# Tuning a minibinder against a PAC2 family protein

The target is a PAC2 family protein from Chloroflexota.

Target sequence: MRIGEFELLDSMPELRNPHIIATLTPWIDAGSVGSLSVERLERFMGAEDLGGLVKPGRYFDFTRYRPVMYYEDGKRQMRIPNADLRWAKGPNDHDFIFLHMLEPHSNSEEYVDALVEVIQHLKVQRFCRIGAMYDAVPHTRPLLIMGTLNGQPMENYEGIQGNRRRPYQGPTSIMNLVSERLGQSDIDHMMLMCRLPHYVELEADFAGRTQMLKVICSLYDLPSEYHISRRDTQQYDRVTAEMEKNPQVKSLVARLEADYDARRQRRNPGDGKESADTLPPLPPSVEEFLGELTSLNDGEGN

Starting binder: GSDFNKLEDMNEKDLEQLAKLIFEALKRIEKEQGTKLSEEEIRELLKKQFKLYEDDYKITDENKEEVFKRILEKFKKS

Structure prediction before any mutation:
């Protein structure tokens, strides 16, 4: 079934009050937290293909996002980079759509128009973007999930911290253009951003995945086994052991702990006025432009 | 580089955690159906649940039969 620039299933499933959980590649997915969270939800819910763009090459440069050829059951297959939609029945009275976005190289306005059209056609109740970025936070404290709903800080949500009151200024991703367009409609738009320790650069951050999944499970009343994993309990034990061998890093962690603890104490008694943050979160696009000037570890990705 | 994401071999504590997770999922399924699961249904659901956790608990083609056997034994003892 064709919906604008998207091709969906010919025999569409009946989606009950559908909610989108979306990721964006390559931006705003530090430690693969967003990607790992969606993969686990898809696996546990038994997600199936729903559709994608008919001509993804209009939006994506295939010399930068290369198609991948492989064999499955003796048959030659080709995975073309796309904006992919998958779906699953939820265990409650609402179902899920998983949207795997790529940052476009061209025709960005038409890309946004196509996304908004298919989202509206599917009668999506809420569009939830998830991701992660590095921040000045310690690995020895609960990871923070920063959240907004319809542009407003999410207050009084378990495991979610509202954004700082200072507005961001600077370069941004395609996802903010999508959110701006959804703000002109009856579709809620939510952002959840995990903040990872900038001195722990992991290709796969399972502690971040666990924290993101805990928040998602709380928001959508999903079974707790969706977030319980052996991998998160072992991950930081090894990191702590390595950091104990380096007094300078141990001192950094102690400072980050003190700053973290002080922020949480001020939040209770002096809500915001004396806690003007000296380290506001930066969007990943800004961090990339400043990459050679940031204090992310050695930057080599080892 | 450092291999921080590499899992250690499965131990008895991991088997107990995995068995508990699968048991709670089976209890939820029984509640949703409104009936007790038969022995055959339990075996099939254990296989499905077990497959969900293969990457989390370092279950490989070499050890999966032994790990499944141990999980089943824990269910029979409970």

The structures here are computed models, so every effect on binding is a prediction rather than a measurement.

## Helix 3 and the contacts around target R230

The first mutant, D61E, shows a predicted loss in affinity against the reference, our best design so far and initially the starting binder. D61 lies in binder helix 3 and has no lasting contact with the target. Glutamate keeps the charge and adds only a methylene group, yet the mutant cannot be placed on the target reliably. The contacts do not explain why.

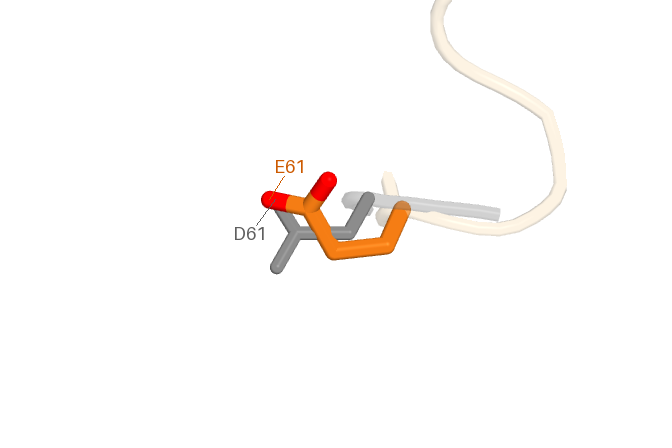
D61E has no target residue near enough to draw; throughout the close-ups, old side chains are gray, new ones orange and target residues blue. Each close-up shows one of several predicted models, with close polar atoms joined by dashes; the discussion ignores those that don't recur across predictions.

For D3G + D14E + R28E, the computed result is weaker binding. In the reference, the backbone of D3, in the binder's N-terminal loop, hydrogen-bonds to target R238. In helix 1, D14 forms a salt bridge with target R230, while R28 pairs with target E225 and rests against P223. The mutant's position is uncertain, so its contacts cannot be read. Putting an acid opposite E225 is a likely cost, but the three replacements cannot be separated.

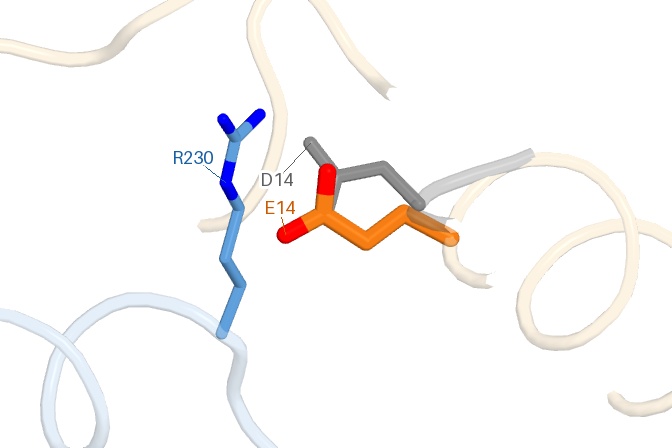
D14E is shown with target R230.

If the binder undergoes E8G + D9E + Y53L, its complex is expected to form far less readily. Binder loop residues E8 and D9 make backbone hydrogen bonds to target R230, and Y53 in helix 2 lies against target F44. No dependable model of the new complex emerges. Glycine may loosen the loop and leucine removes an aromatic ring, though neither effect is tested alone.

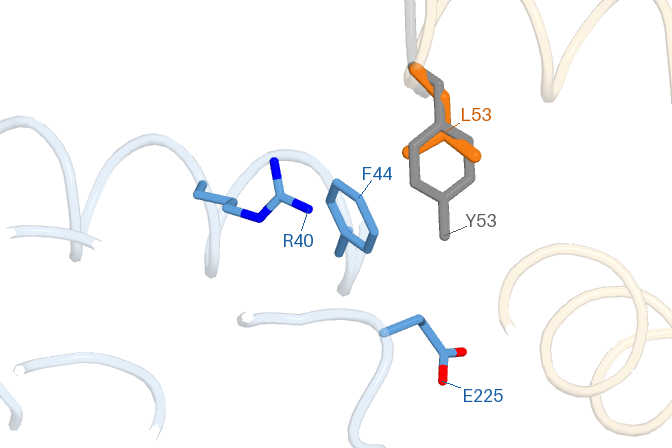
Y53L is shown with target R40, F44 and E225.

As a result of D14P, predicted affinity is lost, and the binding geometry becomes unclear. Binder D14 both packs against target R230 and pairs with its charge. Proline cannot form that salt bridge and may also disturb helix 1, so either change could be responsible.

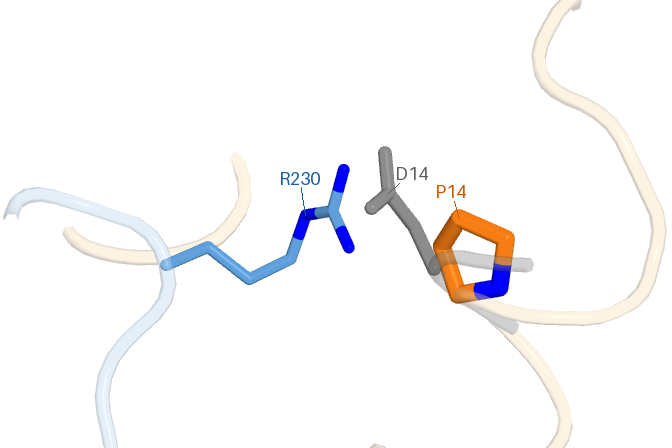
D14P is shown with target R230.

The binder with D14R + R28E + Y57K is predicted to fall far short of the reference. The first two replacements reverse the charges that pair with target R230 and E225. The third exchanges a loop tyrosine lying against R230 for another positive side chain. Charge repulsion is a reasonable inference, although the mutant yields no trustworthy arrangement in which to check it.

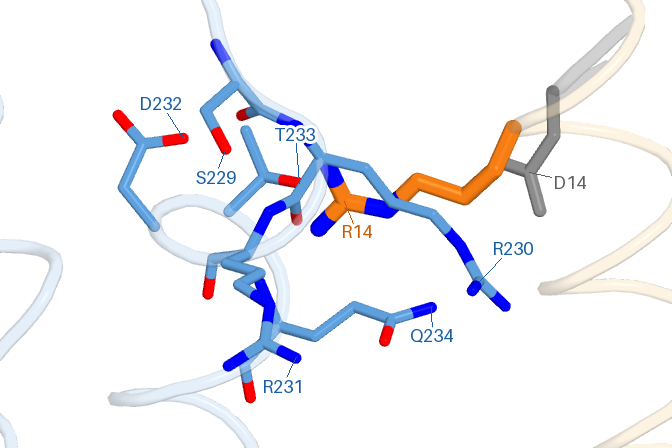
D14R, overlaid on the reference pose, is shown with target residues S229 through Q234, including R230.

## Beside target E225 and F44

With A25P in place, the binder plausibly binds better in the model. A25, in binder helix 1, only grazes target E225, whereas the proline ring packs against it. Elsewhere, the backbones of binder F4 and K6 gain hydrogen bonds to target R238. Proline usually strains a helix, but here the added contact, perhaps with a small shift in how the binder sits, seems to outweigh that cost. A25P is carried forward into the new reference.

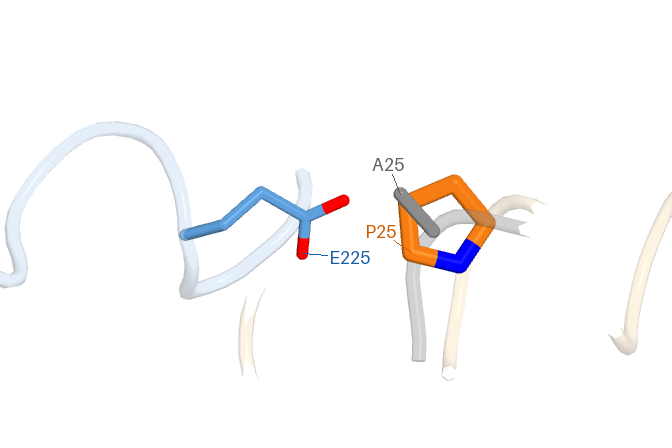
A25P is shown with target E225.

The Y53H mutant shows a large predicted loss in affinity. Binder Y53 offers a broad aromatic surface to target F44, and histidine is smaller and more polar. That may weaken the packing in this particular design, but the mutant has no well-defined placement, so we cannot see what the histidine does.

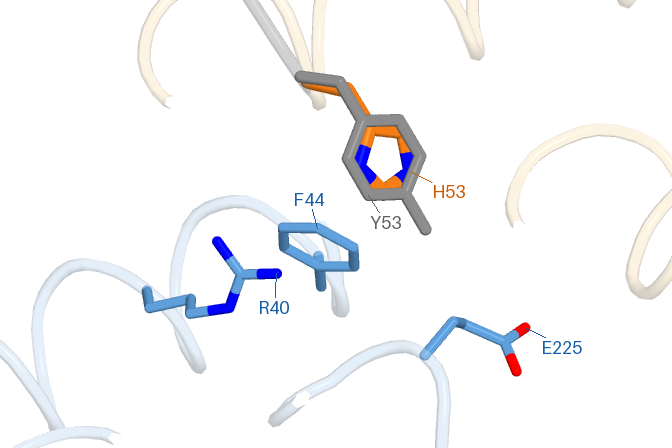
Y53H is shown with target R40, F44 and E225.

## The N-terminal loop and the two flanking helices

For F4A + Y53E + D56N, computed binding is much weaker. In the reference, binder F4 nestles among target L202, R238, V239 and E242, and Y53 meets target F44. D56, in binder helix 2, forms salt bridges with target R40 and R209 and a hydrogen bond to S229. The mutant gives up two aromatic rings and the charge at position 56, and cannot be positioned with confidence. Any of these losses could matter.

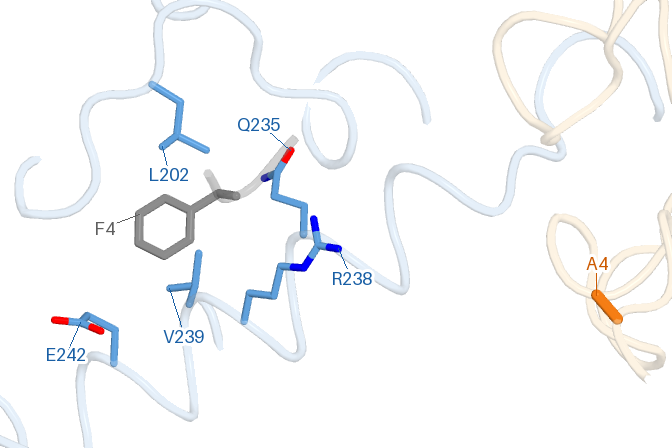
F4A, overlaid on the reference pose, is shown with target L202, Q235, R238, V239 and E242.

If the binder undergoes N5R + R28F + D56H, the complex is expected to form much less readily. Binder N5 hydrogen-bonds to the backbone of target A204, touches F206 and bonds through its own backbone to R231. Arginine brings bulk and positive charge to that spot, while the other replacements remove the charged partners of target E225, R40 and R209. Poorer charge matching is a likely explanation, though the modelled complex is too uncertain to confirm it.

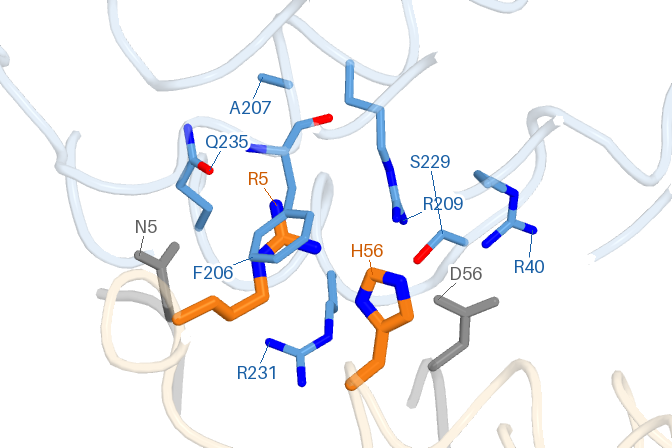
D56H and N5R, overlaid on the reference pose, are shown with target residues including R40, F206, R209 and R231.

As a result of N5F + L21G + D56P, a great deal of predicted affinity is lost, and no clear binding mode remains. Phenylalanine lacks the side-chain hydrogen bonding of binder N5. Glycine removes the helix 1 leucine that rests on target E225 and I228, and proline removes the acid at position 56. Both glycine and proline can also destabilize helices, so the fold may suffer along with the contacts.

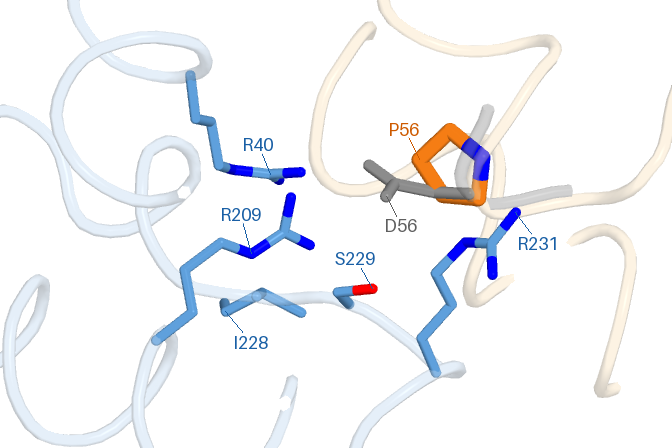
D56P, overlaid on the reference pose, is shown with target R40, R209, I228, S229 and R231.

The binder with D14K + L21F + Y53H is predicted to perform far below the reference, again without a reliable placement. Lysine puts a positive charge where binder D14 paired with target R230, and phenylalanine may crowd the space L21 fills beside target I228. However, Y53H alone already causes a large predicted loss on this reference, so we learn little about the other two.

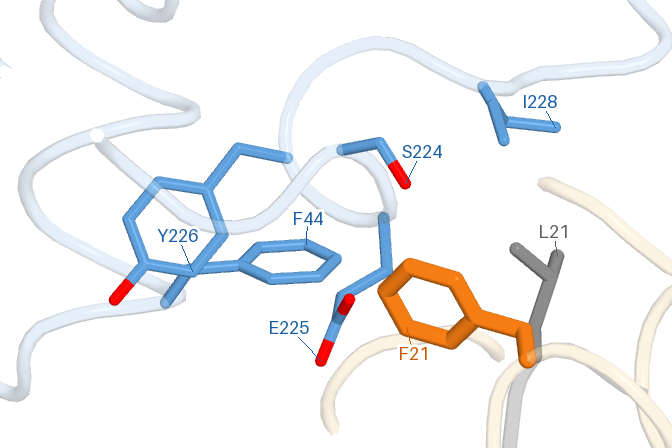
L21F, overlaid on the reference pose, is shown with target F44, S224, E225, Y226 and I228.

## The margins of the interface

With E32K in place, the binder plausibly binds worse in the model. Neither residue at this helix 1 position keeps contact with the target. Even so, binder D3 and F4 lose their backbone hydrogen bonds to target R238, and F4 no longer packs against V239. The charge reversal may act indirectly, perhaps by shifting the binder against an arginine-rich surface.

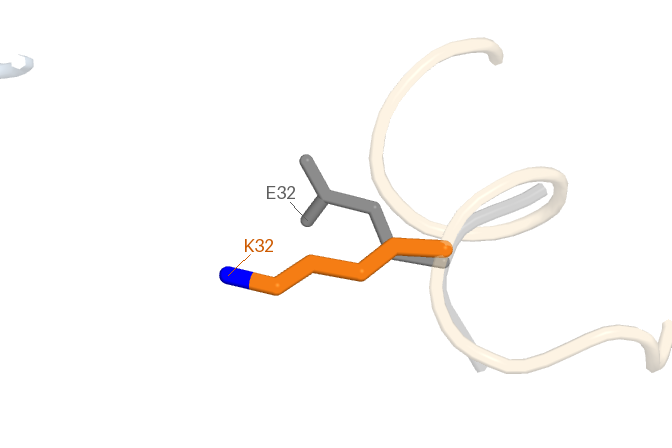
E32K is shown with the old binder overlaid on the new pose and no target residue near enough to draw.

The D9P + I29T + I59L mutant shows a large predicted gain in affinity. Binder D9 had a backbone hydrogen bond to target R230, which P9 only brushes. Position 29 in helix 1 and position 59 in a loop stay clear of the target before and after. Meanwhile, binder N5 trades its hydrogen bond to the backbone of target A204 for one to Q235. Proline may stiffen the N-terminal loop in a useful shape, but these contacts hardly explain so large a gain, and no replacement can be credited alone. All three join A25P in the new reference.

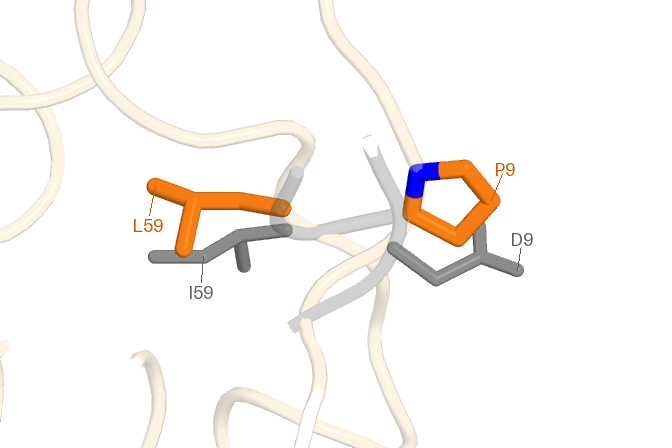
D9P and I59L are shown with the old binder overlaid on the new pose and no target residue near enough to draw.

## Returning to target F44

For K13E + L15K + Y53H, computed binding is essentially unaltered. Binder positions 13 and 15, in helix 1, make no persistent target contact in either form, and H53 packs against target F44 as tyrosine did. Binder E8 and P25 pick up packing against target R238 and E225, respectively, while D56 loses its hydrogen bond to target S229. Histidine is therefore tolerated here, possibly because the newer reference or the accompanying replacements support it. The reference stays unchanged.

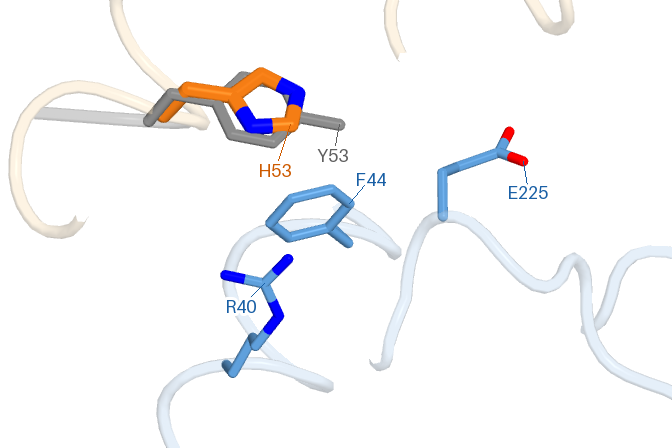
Y53H, from K13E + L15K + Y53H, is shown with target R40, F44 and E225.

If the binder undergoes L15K + Y53H + F68Y, its complex is expected to form about as readily. H53 again lies against target F44, while binder positions 15 and 68, the latter in helix 3, stay off the interface. E8 and P25 gain the same packing as in the previous mutant. Both mutants that tolerate histidine contain L15K, so we cannot distinguish its influence from that of the newer reference. These replacements are not carried forward.

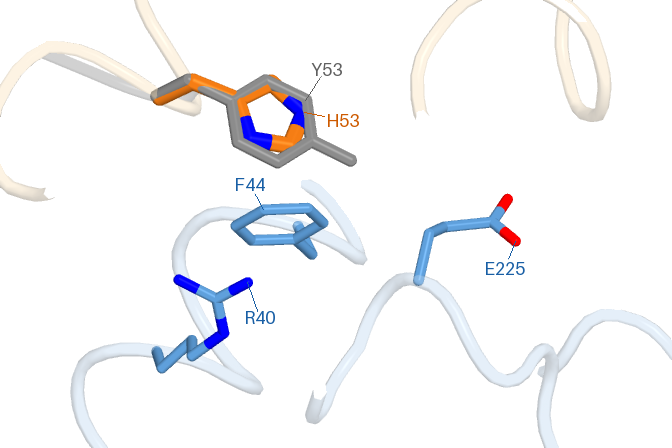
Y53H, from L15K + Y53H + F68Y, is shown with target R40, F44 and E225.

## What the target asks of a binder

The best design combines D9P + A25P + I29T + I59L. It has a confidently modelled interface and is predicted to bind far better than the starting binder.

Final binder: GSDFNKLEPMNEKDLEQLAKLIFEPLKRTEKEQGTKLSEEEIRELLKKQFKLYEDDYKLTDENKEEVFKRILEKFKKS

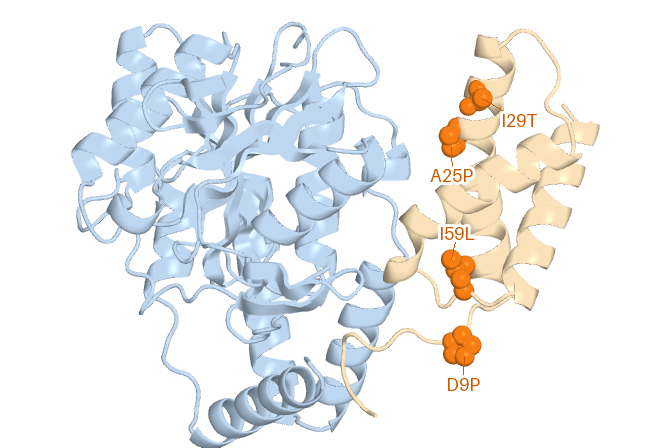
The final complex shows the target in pale blue, the binder in pale orange and side chains that differ from the start as orange spheres.

The predictions favor a binder that complements the target's charges: aspartate at 14 for target R230, aspartate at 55 for R43, aspartate at 56 for R40 and R209, glutamate at 8 for R238, and arginine at 28 for E225. They also favor an N-terminal loop whose backbone can hydrogen-bond to target R230, R231 and R238, with a polar side chain at 5 reaching Q235.

For packing, the models keep binder F4 among target L202, V239 and L293, L21 against I228, L52 and Y53 against F44, and Y57 against R230. Tyrosine is the safer choice at 53, since histidine is tolerated only in some settings. Much of this pattern rests on modelled contacts and combined replacements, so individual contributions remain uncertain.

Proline is favored at binder position 25, and at 9 together with T29 and L59, but not at 14. The predictions argue against removing or reversing the paired charges, or stripping away the large packing side chains. They also disfavor E32K and D61E, so a position that does not touch the target is not automatically free to change.